# Nanobody substitutions at a helix and strand surface of a DUF1330 protein

An exposed leucine, set in a helix among arginines, a lysine and a glutamate, marks this site on a DUF1330 domain-containing protein from Pseudomonadota. The site continues through a short loop onto neighboring strands.

Target sequence: MWIRSAFWTGNIKAGQEAAFRQGIDIEMIPGLQRLAGVRGAKALWPHRYEDKAPEHACIVLVEFDSVEAIEHMLASPERAALRKQALRLIEMFDGALTHIDCEVG

Starting nanobody sequence: EVQLVESGGGLVQPGRSLTLSCAASGFLSSLDVVGWYRQAPGKQRELVAAIYDGETLYADSVKGRFTISRDNAKNSIYLQMNSLRPEDTALYYCAARNVEVFRSAYWGQGTQVTVSS

Computed backbone of the complex, before any changes:
């Protein structure tokens, strides 16, 4: 099993916290779950940061059977609506969006 | 490093059209979000239109009237503004950034658009 993790590192712009969370939880996560090859998707909302951990405002985990499934999803035209929603979220956010693909041990 | 210079602003009557241009001096193709923003006097800067990985986003107030485009051959970003209204009066900024890097966007200095009879 493989997990693609998305890290929103930084700060949600003032006054947009509820809208950002709704955009992730209500729109992005269900949209990701419907993409071909996606086995599951979850949003993680950090409660506490220890040991100078990077200040991720949100972490999104997406599960796949293989790295080839990740690549197929990334090339897929079906995610166009999710890219538009991602742009809305990027405009609410003062920071960076990065990704790591990991194999589950 | 990218430098952005806007042009095409001016005074126009309501209902008329303008095209804004944004010329980049660096590799614009290395930046994955490009957009137009505007700031009216006493207001916060707001999104007008943006492009991210081929997808476009428009503010509700301009949807159907404005069109953003990107020309990689000319290293430029455009905003076609049709059916202009007095409420479109603002200083218009071009901006570009890479979402993978935690850094400020590159901004132009702005071009003034004034819609008035």
């Amino acid at each position: 099993m493989w997990i693609r993790s998305a890290f929103w590192t930084g700060n949600i712009k003032a006054g947009q916290e509820a809208a950002f969370r709704q955009g992730i939880d209500i729109e992005m996560i269900p949209g990701l779950q419907r993409l071909a090859g996606v086995r599951g998707a979850k949003a993680l909302w950090p409660h506490r940061y220890e040991d100078k951990a990077p200040e991720h405002a949100c972490i999104v985990l997406v599960e796949f059977d293989s790295v080839e499934a990740i690549e197929h999803m990334l090339a897929s035209p079906e995610r166009a609506a999710l890219r538009k929603q991602a742009l809305r979220l990027i405009e609410m956010f003062d920071g960076a969006l990065t990704h790591i693909d990991c194999e589950v041990g | 490093e990218v430098q952005l210079v806007e042009s095409g602003g001016g005074l126009v009557q309501p209902g008329r059209s303008l095209t804004l241009s944004c010329a980049a001096s660096g590799f614009l193709s290395s930046l994955d979000v490009v957009g137009w923003y505007r700031q009216a006097p006493g207001k916060q800067r707001e999104l007008v239109a943006a492009i991210y990985d081929g997808e476009t986003l428009y503010a509700d107030s301009v949807k159907g009237r404005f069109t953003i485009s990107r020309d990689n051959a000319k290293n430029s970003i455009y905003l076609q503004m049709n059916s202009l209204r007095p409420e479109d009066t603002a200083l218009y900024y071009c901006a570009a950034r890479n979402v993978e890097v935690f850094r400020s966007a590159y901004w132009g200095q702005g071009t003034q658009v004034t819609v008035s009879s």

All structures are predicted, and each change is judged from its modelled interface rather than by experiment. Numbering runs sequentially along each chain and follows no antibody scheme.

Initially, the binder's CDR2 surrounds that leucine, target L87, with A50, Y52 and L57. Framework residues Y37 and L47 meet target E91, while CDR3 reaches the strands. Each mutant is made from the baseline, the best design up to that point.

## 1. T56Y and L57Y

In CDR2, T56 grazes target K84 and L87, and L57 rests against target L87 and R88. With both changed to tyrosine, the mutant ranks lower than the starting design. No reliable pose emerges. Two added rings may crowd the helix, but their effects cannot be separated.

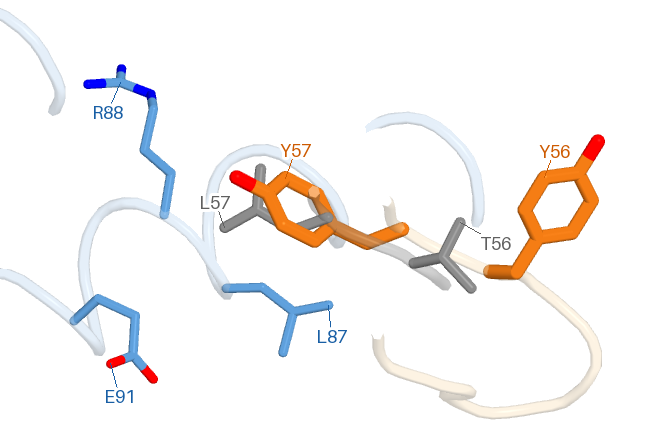
Binder changes T56Y and L57Y are shown with old side chains in gray, new ones in orange, and target L87, R88 and E91 in blue. Each close-up shows one of several predicted models, with close polar atoms joined by dashes; the text counts only contacts that most of the models share.

## 2. D53E and F102L

CDR2 residue D53 forms a salt bridge with target R83, and CDR3 residue F102 lies against target T9, G10 and G95. Predicted binding is improved, and this mutant becomes the baseline. E53 still touches R83 but lacks the salt bridge, while L102 trades target G10 for A96. Leucine may fit the strand surface better, although either change could be responsible.

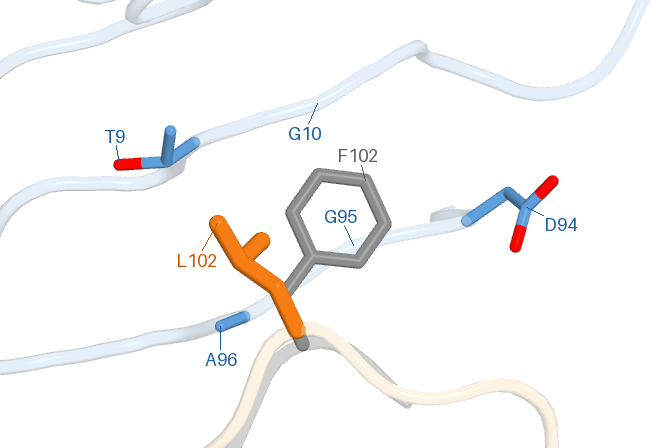
Binder change F102L is shown with target T9, G10, D94, G95 and A96.

## 3. R97F

In the baseline, CDR3 residue R97 lightly touches target I90, F93 and G95. Phenylalanine here is strongly disfavored by the calculation, and the binder cannot be placed with confidence. Arginine, which hydrogen bonds to the target G95 backbone in the starting design, probably suits these exposed carbonyls better than a nonpolar ring does.

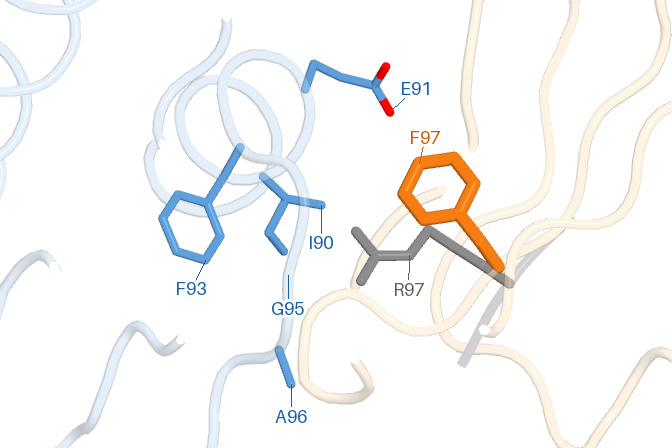
Binder change R97F is overlaid on the baseline pose near target I90, F93 and G95.

## 4. V33W and R97Q

CDR1 residue V33 skims target L87, I90 and E91, while binder R97 skims target I90, F93 and G95. Predicted affinity decreases sharply, leaving no dependable pose. Tryptophan may be too bulky, or glutamine may lack the reach and charge of arginine.

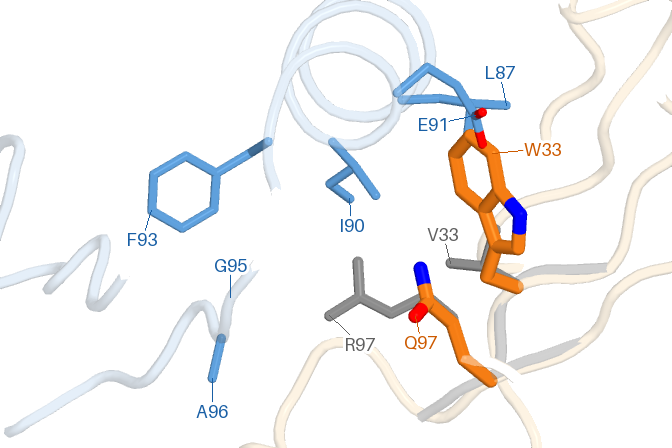
Binder changes V33W and R97Q are overlaid on the baseline pose near target L87, I90, E91, F93 and G95.

## 5. L57Y and E100L

Binder L57 contacts target L87 and R88, whereas CDR3 residue E100 only brushes target A96, L97 and T98. The mutant ranks far lower, and its placement is uncertain. Tyrosine at 57 recurs from mutant 1, suggesting a poor fit against the helix, but neither mutant tests it alone.

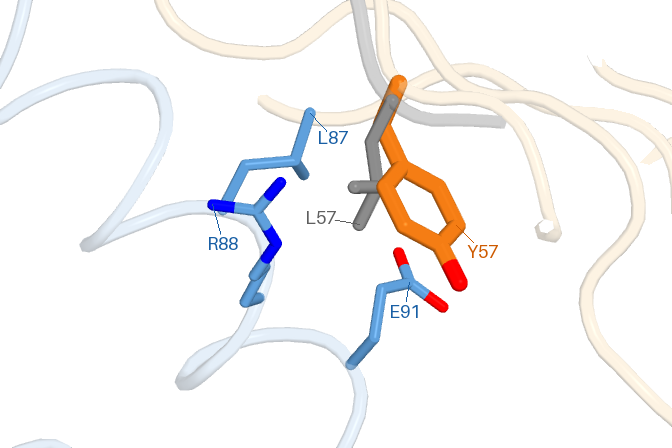
Binder change L57Y is overlaid on the baseline pose beside target L87, R88 and E91.

## 6. E55D and L57A

Both changes shorten CDR2 side chains: E55 lies along target R83 and K84, and L57 along target L87 and R88. Predicted binding is greatly reduced. No trustworthy pose is available, but the shorter residues plausibly cover less of the helix.

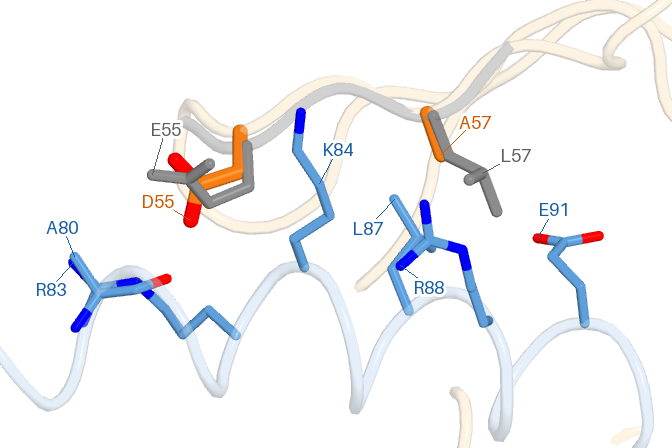
Binder changes E55D and L57A are overlaid on the baseline pose near target R83, K84, L87 and R88.

## 7. Y52V, T56E and R97M

Binder Y52 covers target L87 and I90, binder T56 makes a backbone hydrogen bond to target K84, and binder R97 grazes target I90, F93 and G95. The combination is predicted to impair binding severely, and the pose is unresolved. Losing either the aromatic cover or arginine's hydrogen bond donors could contribute.

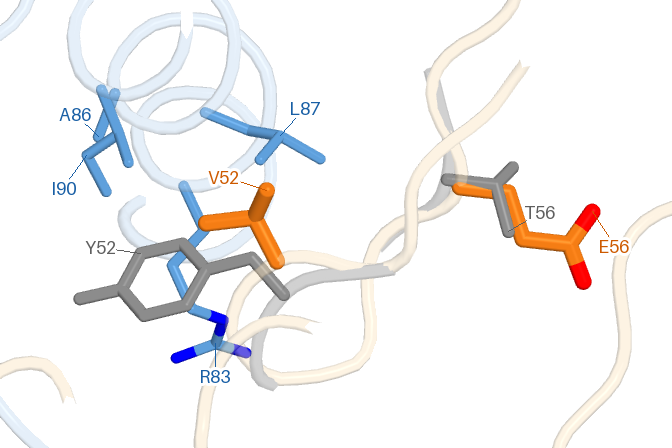
Binder changes Y52V and T56E are overlaid on the baseline pose near target R83, A86, L87 and I90.

## 8. A50Q

The methyl group of CDR2 residue A50 sits against target L87. With glutamine in its place, the mutant ranks far lower and has no well-defined pose. The space beside L87 is probably too tight or too hydrophobic for a longer, polar side chain.

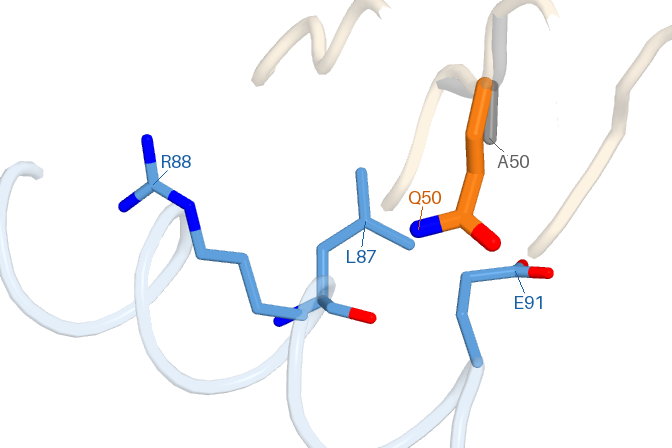
Binder change A50Q is overlaid on the baseline pose beside target L87, R88 and E91.

## 9. R103E

This change reverses the charge of CDR3 residue R103, which has no consistent contact with the target. Predicted affinity increases, and E103 is carried forward. The glutamate also stays off the interface. Elsewhere, binder R97 gains a hydrogen bond to the target F93 backbone, and binder E55 loses contact with target K84. The benefit may be indirect, through loop shape or overall charge.

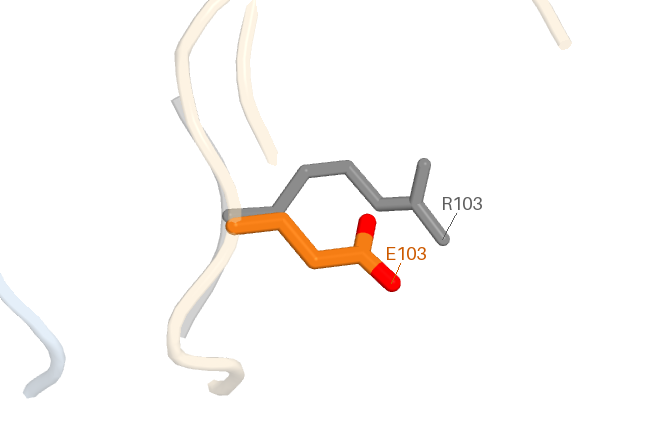
Binder change R103E is shown, with no target residue near enough to draw.

## 10. E100R

Binder E100, at the fringe of target A96, L97 and T98, becomes arginine. The calculation favors this mutant, making it the baseline. R100 touches the same residues just as lightly. Binder E53 gains a salt bridge with target R83, while binder R97 loses a hydrogen bond to the target G95 backbone. The local contacts do not explain the gain.

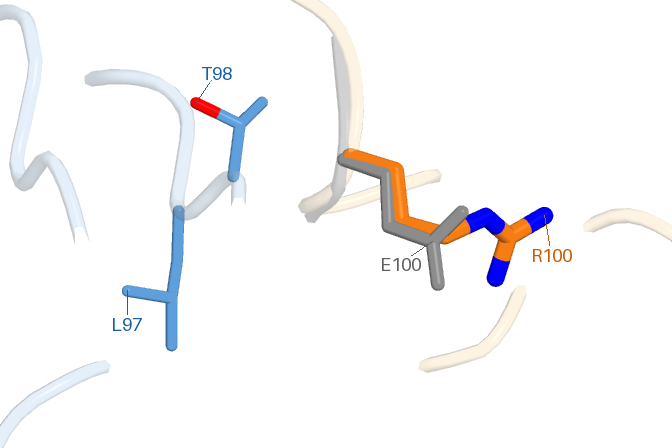
Binder change E100R is shown beside target L97 and T98.

## 11. L57Q

Binder L57, lying against target L87 and R88, is exchanged for a polar residue of similar size. Predicted binding is much reduced. Q57 keeps both contacts and even adds a hydrogen bond to the R88 backbone. That bond probably fails to repay the cost of removing an amide from water and placing it against a leucine.

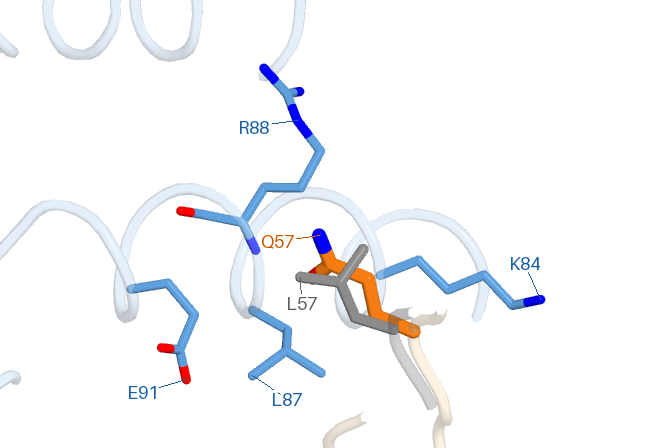
Binder change L57Q is shown with target K84, L87, R88 and E91.

## 12. S30R, L31Y and A105P

S30 and L31 in CDR1 and A105 in CDR3 all lack persistent target contacts. The triple mutant ranks higher and replaces the baseline. The new residues do not engage the target either, but binder R97 regains its bond to the target G95 backbone, and framework K63 comes near the similarly charged target R88. Proline may stiffen CDR3, though no single change can be credited.

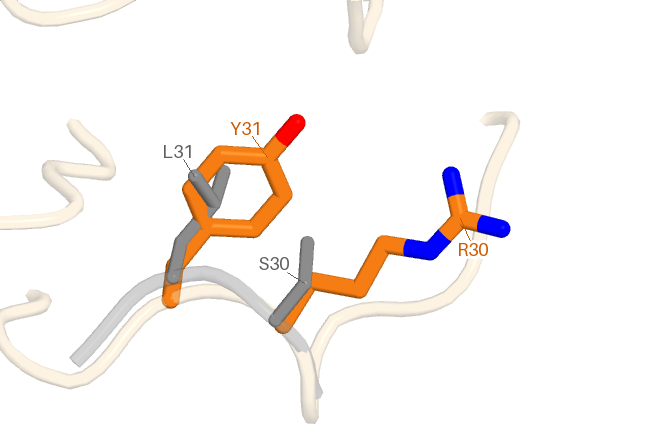
Binder changes S30R and L31Y are shown, with no target residue within drawing range.

## 13. Y52F, E53R and L102F

Binder Y52 contacts target L87 and I90, binder E53 meets target R83, and binder L102 covers target T9, G95 and A96. Predicted affinity decreases steeply. F52 keeps its predecessor's contacts and adds R83, R53 scarcely reaches R83, and F102 rests on target G10 and G95. Repulsion between the two arginines is a plausible cause, but the other changes may share the cost.

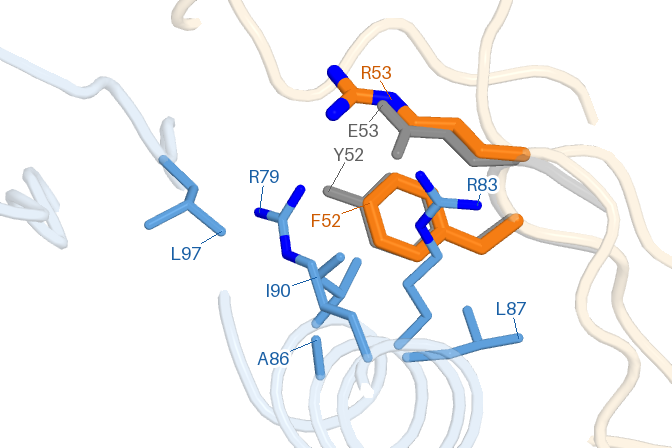
Binder changes Y52F and E53R are shown with target R79, R83, L87 and I90.

## 14. Y52M, E55S and L57Y

These CDR2 residues line the helix, with Y52 on target L87 and I90, E55 on target A80 and R83, and L57 on target L87 and R88. The mutant is heavily disfavored by the calculation and yields no reliable pose. Altering all three likely spoils the loop's fit to the helix.

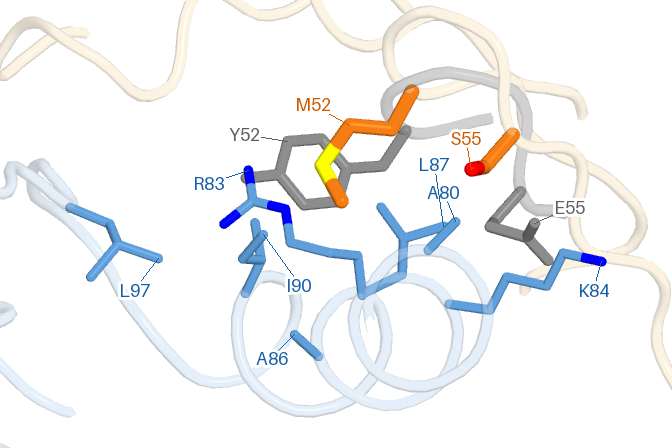
Binder changes Y52M and E55S are shown with target A80, R83, L87 and I90.

## 15. R100G

Binder R100 makes only glancing contact with target A96, L97 and T98. Removing its side chain is predicted to impair binding greatly. G100 retains those faint contacts, but binder R97 loses hydrogen bonds to the backbone of target I90 and F93, and binder T56 loses its bond to target K84. Glycine may loosen CDR3 and unsettle the wider interface.

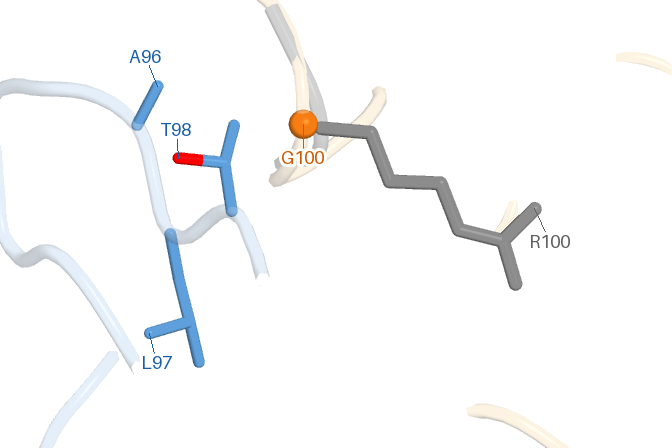
Binder change R100G is shown beside target A96, L97 and T98.

## 16. V33Y, L57S and V99T

Binder V33 brushes target L87, I90 and E91, and binder L57 contacts target L87 and R88. CDR3 residue V99 touches target I90 and pairs its backbone with that of target L97. The mutant ranks lower. Y33 presses against I90 and E91, hydrogen bonding to the latter, and T99 preserves valine's contacts. However, S57 loses R88, and binder Y37 no longer packs against E91. The lost packing may outweigh the new bond.

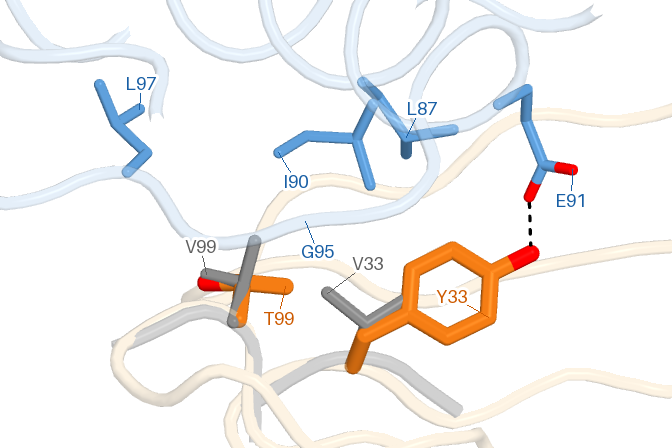
Binder changes V33Y and V99T are shown with target L87, I90, E91, G95 and L97.

## 17. E55D and L57I

Binder E55 lies against target A80 and R83, and binder L57 against target L87 and R88. With these two conservative changes, predicted binding is sharply reduced. D55 forms a salt bridge with R83 and trades A80 for target K84, while I57 keeps leucine's partners. Binder V33 now packs against L87, but binder T56 loses its backbone bond to K84. A shift of CDR2 may be responsible, though the contacts do not clearly explain so large a drop.

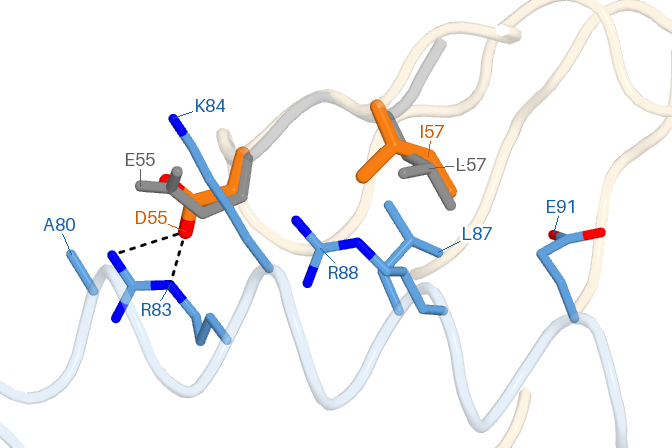
Binder changes E55D and L57I are shown with target A80, R83, K84, L87 and R88.

## The final design and what the target favors

Mutant 12 is the best overall, carrying S30R, L31Y, D53E, E100R, F102L, R103E and A105P. It ranks far higher than the starting design, and its interface is predicted with moderate confidence.

Final nanobody sequence: EVQLVESGGGLVQPGRSLTLSCAASGFLSRYDVVGWYRQAPGKQRELVAAIYEGETLYADSVKGRFTISRDNAKNSIYLQMNSLRPEDTALYYCAARNVRVLESPYWGQGTQVTVSS

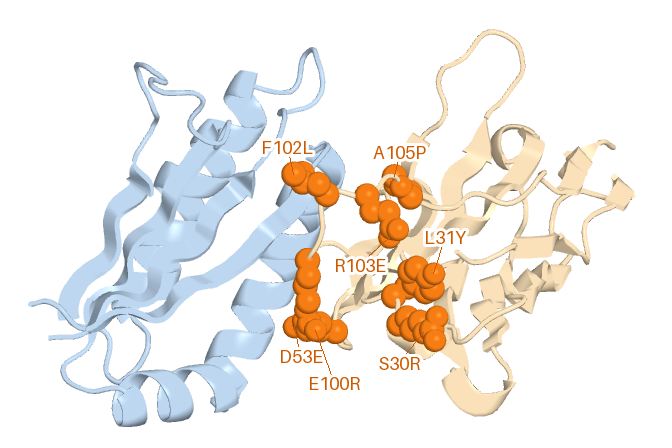
The final complex is shown with the target in pale blue, the binder in pale orange, and side chains that differ from the start as orange spheres.

The predictions favor a close, largely nonpolar fit around target L87, built from a small residue at binder position 50, leucine at 57 and tyrosine at 52. Single changes support the first two, whereas Y52 is replaced only in combinations. Binder glutamates 53 and 55 face target R83, the backbone of binder T56 bonds to target K84, and framework Y37 and L47 hold target E91.

In CDR3, the favored arrangement has R97 donating hydrogen bonds to the backbone of target I90, F93 and G95. Binder V99 pairs with target L97, and binder L102 provides nonpolar cover for target T9, G95 and A96. Arginine at 100 and glutamate at 103 are also preferred in the binder, despite little or no direct contact.

The calculations argue against glutamine at binder position 50 or 57, phenylalanine at 97 and glycine at 100, and less directly against a positive charge facing target R83. Every mutant that replaces binder L57 or R97 ranks lower, even when it gains a hydrogen bond or salt bridge.